Researcher: The target is an AraC family transcription regulator from Pseudomonas, possibly just one domain of it. The site is mostly helical, mixing hydrophobic and charged side chains.

Target sequence: MVRAQGAENVTQKEAPRPETGDLLTVTRRCVFDRLHLWLADNLSRSDLCVDLLARQMHMSRRNFARRYKEKTCRTPAKTIEIFRLIAARRMLENSLQNIDQIACACGFGDEERMRATFQRHLAVSPRDYRGRFGRASPQDGRAQSSG

Starting binder: QERSDFEWIALKIYLDFSELFELLLKKLKKLKNKKEKKLVKKTFVELFKKYARKYTGKGDVSDSEADRAFKFFLKLARLNFRFRR

Co-folded model of the target and the binder:
């Protein structure tokens, strides 16, 4: 999950720390956990695609896509879209960057592509999402706390 | 098109915790287990009350409001699974 990447809040406390052996077991629970960490750090790449994910796993595209869907119940392409969407909404909440800057930073390329993805997945626009959960101007943005 | 406060809060919860809820929903689809359905709903309702207080300042929310928000949350989860394939 990307939520802890740029901004921390008071609820950032860690779960109880198991012994080292338990941590290794948790880390190996899903074969794609390392891929997902890499993906979260590489969302802005314009060459990000299913083939690139397969290369990270040292697998053919066909084998990767099949095994990924078996394990995660999602296609790799859908996973890329979801990770980008999650990163973008965090920036909409936590920064004052304009919509085009966020779209570029998250790998959508431009505002229109990001808007299409938001509409398809969430049925809201990035601008409307920011209006609800984003940082407010000093005038009266305290109707609810932004995280 | 207008969204109620409940729908906005459900959307926020979905985005903040999508991996957790998606894993539980996969279990529900696979096992059709009533206990796990209750667990997913209980978890959502607890988060919904905390988020509602945080983002609206309102104290209590009714069970009816929480149920409506949960239905919207489930709709969001299914939209992500309803891609043509």
């Amino acid at each position: 999950m990307v939520r802890a990447q740029g901004a921390e809040n008071v609820t950032q406390k860690e779960a109880p720390r198991p012994e080292t052996g338990d941590l290794l077991t948790v880390t190996r629970r899903c074969v794609f956990d390392r891929l997902h960490l890499w993906l979260a750090d590489n969302l802005s790449r314009s060459d990000l695609c299913v083939d690139l994910l397969a290369r990270q796993m040292h697998m053919s595209r066909r084998n990767f896509a099949r095994r990924y869907k078996e394990k995660t119940c999602r296609t790799p392409a859908k996973t890329i879209e979801i990770f980008r969407l999650i990163a973008a909404r965090r920036m909409l909440e936590n920064s004052l960057q304009n919509i085009d800057q966020i779209a570029c930073a998250c790998g959508f390329g431009d505002e229109e592509r990001m808007r299409a993805t938001f509409q398809r997945h969430l049925a809201v626009s990035p601008r409307d999402y920011r209006g609800r959960f984003g940082r407010a101007s000093p005038q009266d943005g305290r109707a609810q706390s932004s995280g | 098109q207008e969204r109620s406060d409940f729908e906005w809060i459900a959307l926020k919860i979905y985005l903040d915790f999508s991996e957790l809820f998606e894993l539980l929903l996969k279990k529900l689809k696979k096992l059709k287990n009533k206990k796990e359905k209750k667990l997913v709903k209980k978890t959502f309702v607890e988060l919904f009350k905390k988020y509602a207080r945080k983002y609206t300042g309102k104290g209590d929310v009714s069970d009816s409001e929480a149920d409506r928000a949960f239905k919207f949350f489930l709709k969001l989860a299914r939209l992500n699974f309803r891609f043509r394939r």

Modeller: All structures and changes in binding here are predictions, not measurements.

Researcher: What about serine in place of the binder's Lys26, which rests against the target's Cys73?

Modeller: The predicted effect is neutral. Serine still touches Cys73, so that contact seems not to need a long side chain. The pose shifts, and the binder's Asn80 loses its hydrogen bonds to the target.

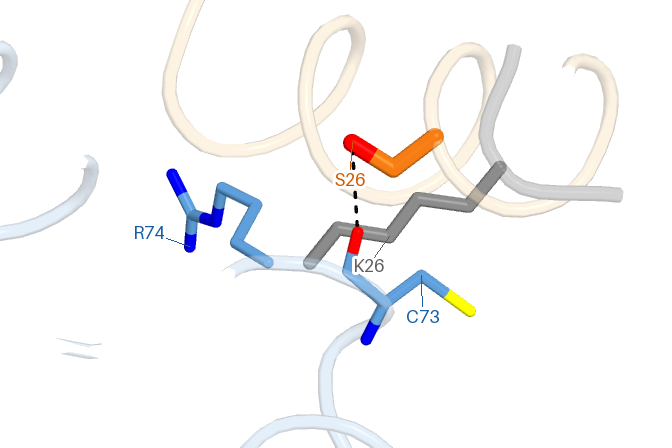
Serine in place of Lys26 near target Cys73 and Arg74, with the old side chain gray, the new one orange and target residues blue. Throughout, dashed lines are the polar contacts of just the one model drawn; a bond that most other predictions lack is treated as absent in the text.

Researcher: Take valine in place of Arg3 with threonine in place of Lys54. Arg3 lies against target Val124 and hydrogen-bonds to the backbone of Leu122 and Ala123; Lys54 has no lasting contact.

Modeller: Together they make no real predicted difference. Valine only grazes Val124, while threonine meets target Ala15. Losses and gains may cancel.

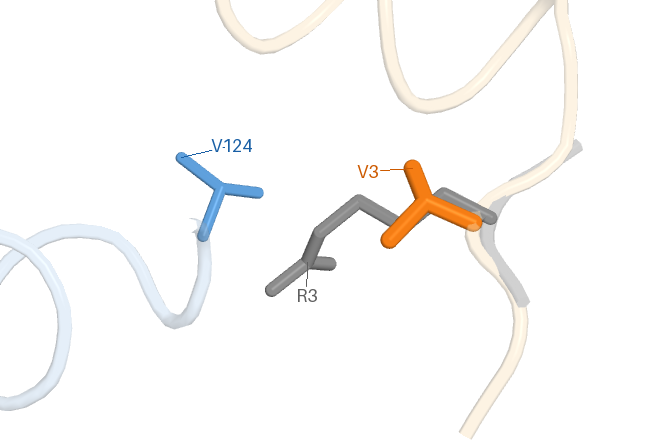
Valine in place of Arg3, with target Val124.

Researcher: And leucine in place of Thr56, which brushes target Gln144 from the second helix?

Modeller: The predicted effect is negligible. Leucine skims target Arg132 instead, apparently finding little to cover.

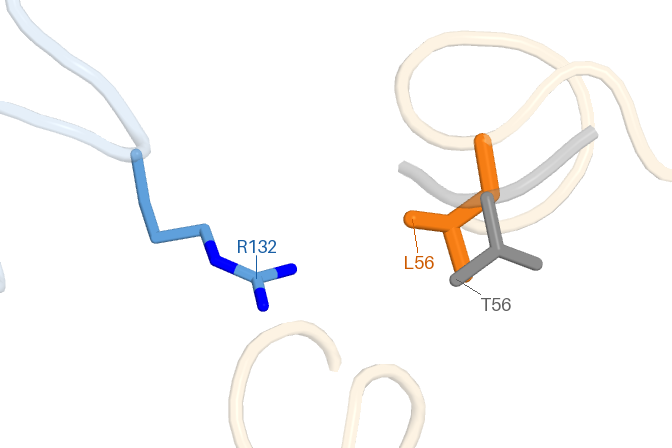
Leucine in place of Thr56, with target Arg132.

Researcher: Trp8, in the first helix, sits against target Val124, Asp128, Tyr129, Arg132 and Phe133. How does aspartate in place of Trp8 fare?

Modeller: Its predicted effect is negative, and no reliable pose emerges. A small charged group probably cannot replace a broad ring on this partly aromatic patch, especially beside Asp128.

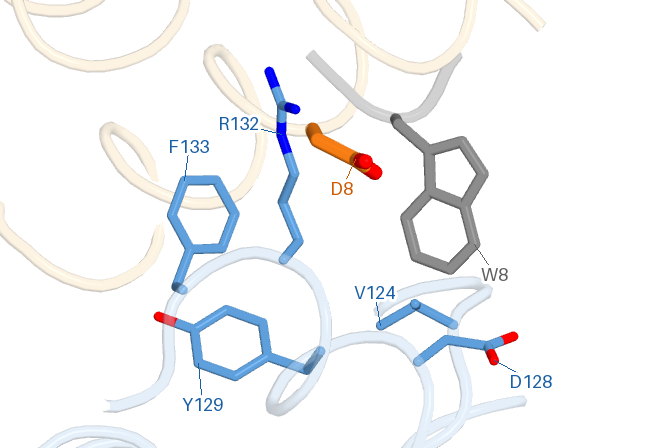
Aspartate in place of Trp8, with target Val124, Asp128, Tyr129, Arg132 and Phe133.

Researcher: What of valine in place of Ile9 plus glutamate in place of Arg82? The originals graze target Phe133 and Lys78, respectively.

Modeller: The pair is neutral in the prediction. Valine makes no steady contact, and glutamate forms a salt bridge with target Lys69, perhaps too exposed to water to add much.

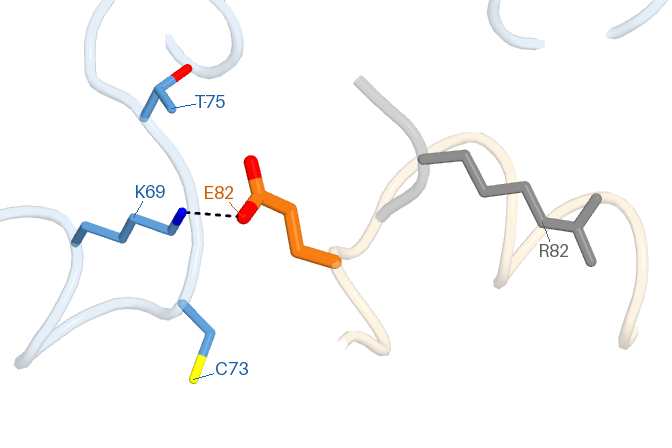
Glutamate in place of Arg82, with target Lys69, Cys73 and Thr75.

Researcher: Suppose we have methionine in place of Ile9 and serine in place of Thr56, removing light touches on target Phe133 and Gln144.

Modeller: Predicted binding stays about level. Neither new residue keeps contact with the target, which suggests both positions are peripheral.

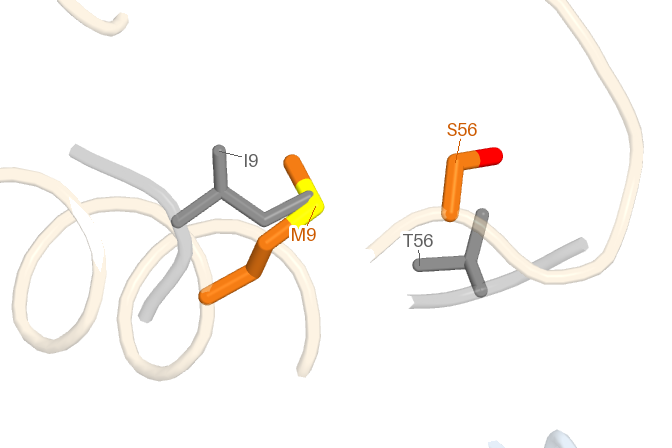
Methionine in place of Ile9 and serine in place of Thr56.

Researcher: What happens with lysine in place of Asp5, the first-helix residue that forms a salt bridge with target Arg132?

Modeller: That mutation has a negative predicted effect. Lysine hardly reaches Arg132. The likely cost is trading an attractive pair for two positive charges.

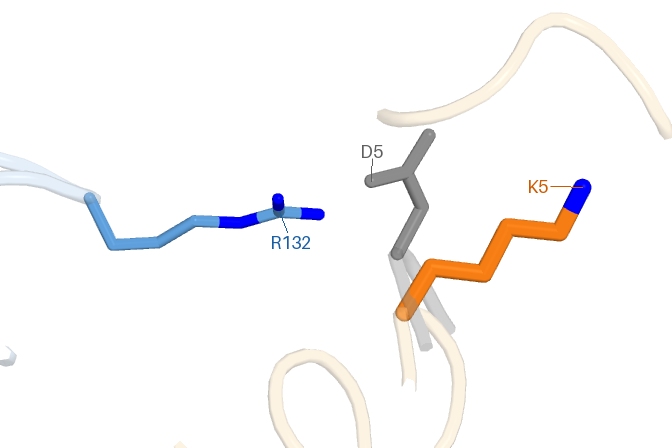
Lysine in place of Asp5, with target Arg132.

Researcher: How about arginine in place of Phe83, a loop residue lying against target Arg120 and His121?

Modeller: The prediction shows little change. Arginine gives up those contacts and just brushes target Lys78, so the ring appears dispensable.

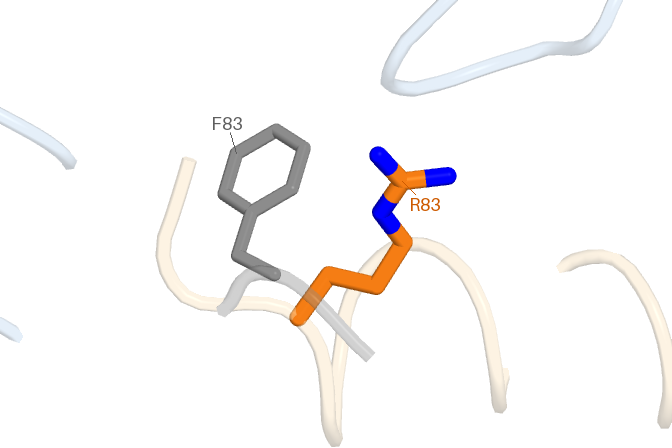
Arginine in place of Phe83.

Researcher: Consider asparagine in place of Leu15 with methionine in place of Asp16. Leu15 nestles against target Arg89, Leu122 and Tyr129, its backbone hydrogen-bonding to Arg89. Asp16 forms a salt bridge with that same arginine.

Modeller: The predicted effect is strongly negative, leaving no dependable pose. This mutant puts a polar group in a hydrophobic spot and removes Arg89's acidic partner. Either could be responsible, or both.

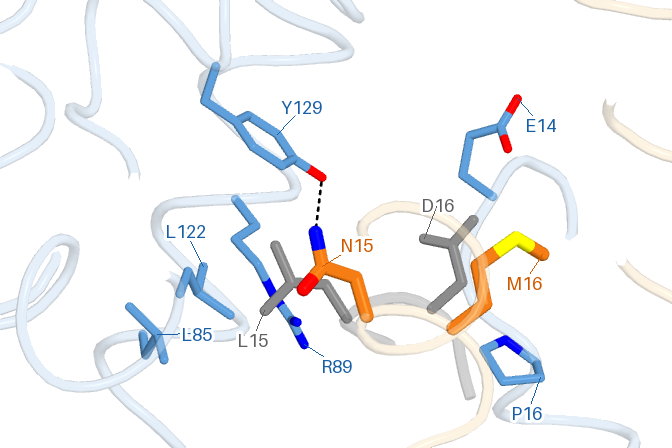
Asparagine in place of Leu15 and methionine in place of Asp16, with target Leu85, Arg89, Leu122 and Tyr129.

Researcher: In the third helix, Leu79 grazes target His121. What does tyrosine in place of Leu79 do?

Modeller: Its predicted effect is neutral. The ring only skims target Lys78, so the extra bulk seems to go unused.

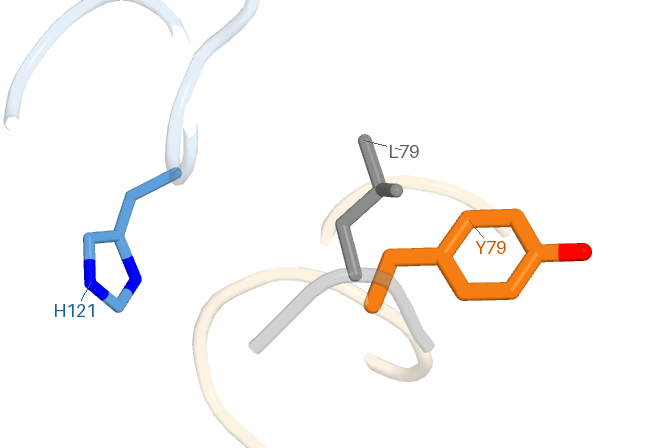
Tyrosine in place of Leu79, with target His121.

Researcher: And serine in place of Leu79, shortening that side chain beside His121?

Modeller: Again, predicted binding is about the same. Serine has no stable contact, suggesting leucine contributes little.

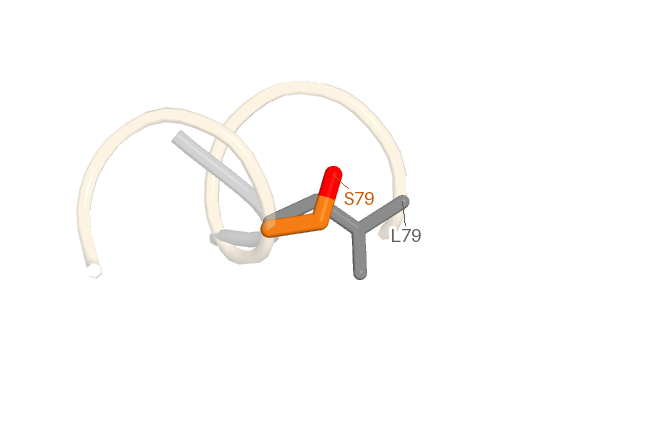
Serine in place of Leu79.

Researcher: What about arginine in place of Leu79, at the same spot by His121?

Modeller: The predicted effect is positive, and this mutant replaces the starting design as the running best. Arginine lies against His121, and its backbone hydrogen-bonds to target Lys78, while the binder's Asn80 loses its own such bond. Its long, flexible chain may reach His121 better than leucine, tyrosine or serine can.

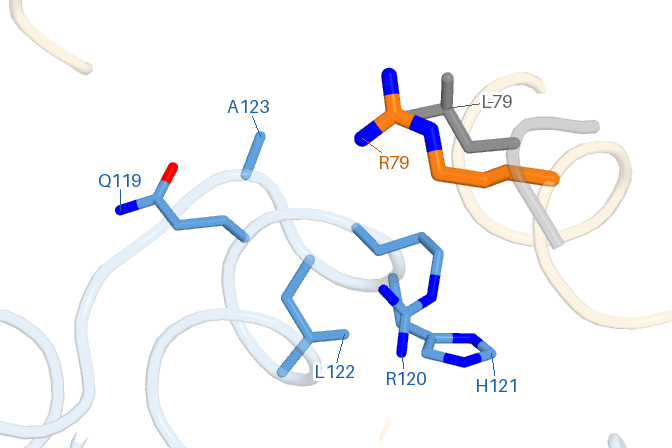
Arginine in place of Leu79, with target Gln119, Arg120, His121, Leu122 and Ala123.

Researcher: In that design, Arg3 touches target Val124 and hydrogen-bonds to the Ala123 backbone. What of proline in place of Arg3?

Modeller: This comes out positive in the prediction, so proline joins Arg79 in the running best. The hydrogen bond goes, but the ring stays against Val124. Proline may stiffen the loop leading into the first helix while keeping packing that valine, in the earlier double mutant, mostly loses.

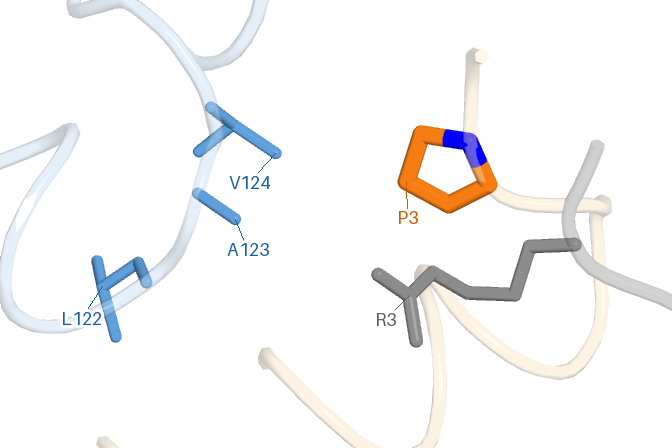
Proline in place of Arg3, with target Leu122, Ala123 and Val124.

Researcher: Lys12 forms a salt bridge with target Glu93 and leans on Phe133, with the like charge of Arg89 nearby. How does phenylalanine in place of Lys12 compare?

Modeller: It has a large negative predicted effect. The ring meets Arg89, Tyr129 and Phe133, but the salt bridge is gone. The pose shifts, and despite new contacts elsewhere, the binder's Pro3 and Leu11 leave target Val124, and its Trp8 leaves Asp128. The lost charge pair and disturbed packing probably outweigh the gains.

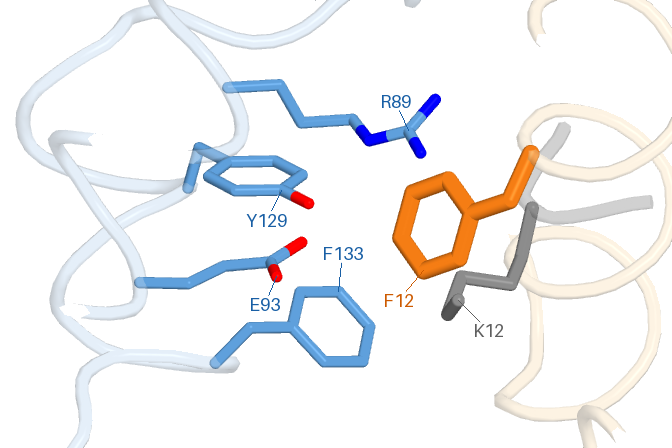
Phenylalanine in place of Lys12, with target Arg89, Glu93, Tyr129 and Phe133.

Researcher: And glycine in place of Leu11, which fits against target Leu122, Val124 and Tyr129?

Modeller: The predicted effect is sharply negative, with no trustworthy pose. Glycine presumably leaves a hole in the hydrophobic contact and may also loosen the helix.

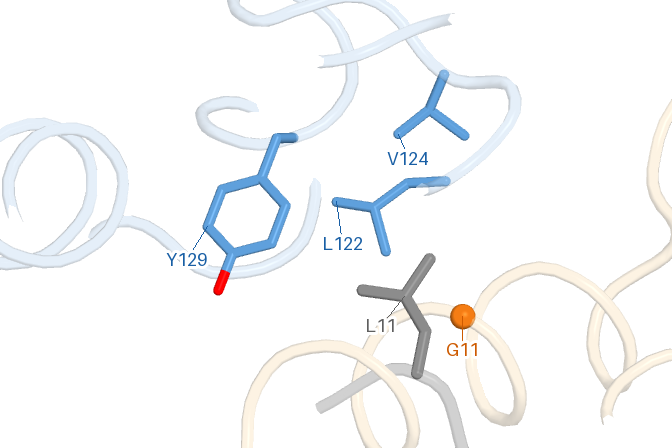
Glycine in place of Leu11, with target Leu122, Val124 and Tyr129.

Researcher: Take tyrosine in place of Phe17 with lysine in place of Leu23. Phe17 rests on target Gly21, and Leu23 on target Arg28.

Modeller: Their combined predicted effect is neutral. Tyrosine brushes target Glu14, and lysine hydrogen-bonds to the Arg28 backbone, possibly offsetting lost packing.

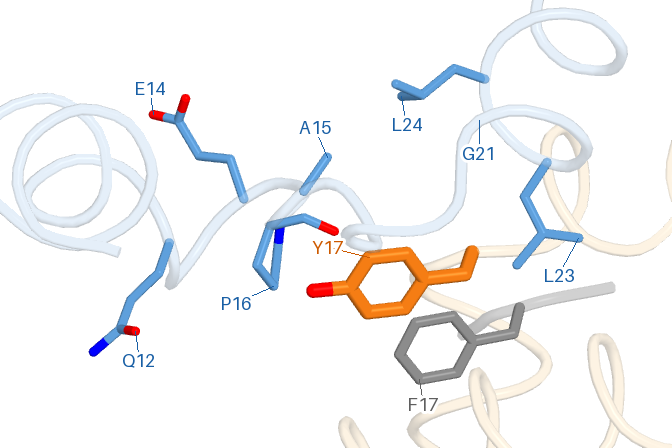
Tyrosine in place of Phe17, with target Glu14, Gly21, Leu23 and Leu24.

Researcher: What about aspartate in place of Phe17 alone, changing the residue over target Gly21?

Modeller: Here the predicted effect is negative. Aspartate sits near target Glu14, so repulsion is a plausible cause. The binder's Leu20 also leaves target Leu24, but it does so in the neutral tyrosine mutant too, making that a weaker explanation.

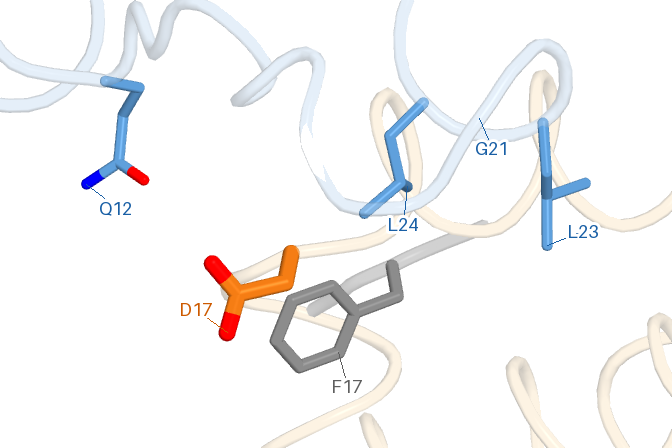
Aspartate in place of Phe17, with target Gln12, Gly21, Leu23 and Leu24.

Researcher: How about valine in place of Lys26 with isoleucine in place of Glu36? Lys26 now touches target Cys73 and hydrogen-bonds to the backbone of Glu70 and Lys71. Glu36, in the second helix, has no steady contact.

Modeller: The pair's predicted effect is positive, and both enter the running best. Valine keeps the Cys73 contact, the binder's Lys30 takes up a hydrogen bond to the Glu70 backbone, and isoleucine stays off the target. A compact hydrophobic group may suit Cys73, but neither mutation can be credited separately.

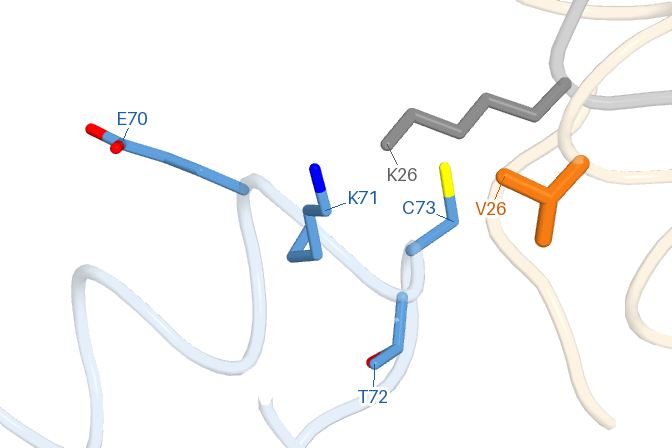
Valine in place of Lys26, with target Glu70, Lys71, Thr72 and Cys73.

Researcher: Which design is best overall?

Modeller: That one, carrying Pro3, Val26, Ile36 and Arg79. Its predicted binding is far better than the starting design's, and its interface is modelled with confidence.

Final binder: QEPSDFEWIALKIYLDFSELFELLLVKLKKLKNKKIKKLVKKTFVELFKKYARKYTGKGDVSDSEADRAFKFFLKLARRNFRFRR

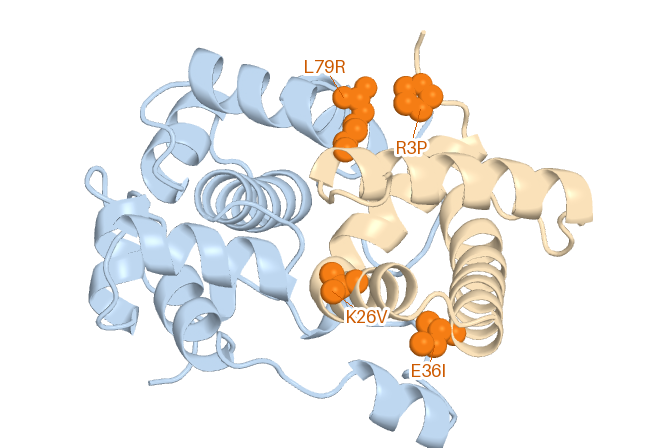
The final complex, with the target pale blue, the binder pale orange and side chains that differ from the start as orange spheres.

Researcher: So what does this target want from a binder?

Modeller: The predictions favor a helix with a broad aromatic at position 8 and leucine at 11, covering the target's patch of Leu122, Val124, Tyr129 and Phe133. Around them they favor matched charges: the binder's Asp5 against target Arg132, and its Lys12 against target Glu93. Leu15 and Asp16, facing target Arg89, matter at least as a pair.

At the edges, they favor proline at 3 against target Val124, arginine at 79 near target His121, and valine at 26 together with isoleucine at 36. Binder positions 9, 56 and 83 look tolerant. The predictions argue against small or polar residues in the hydrophobic center, a positive charge at 5, a negative charge at 17, and trading the salt bridge at 12 for aromatic bulk.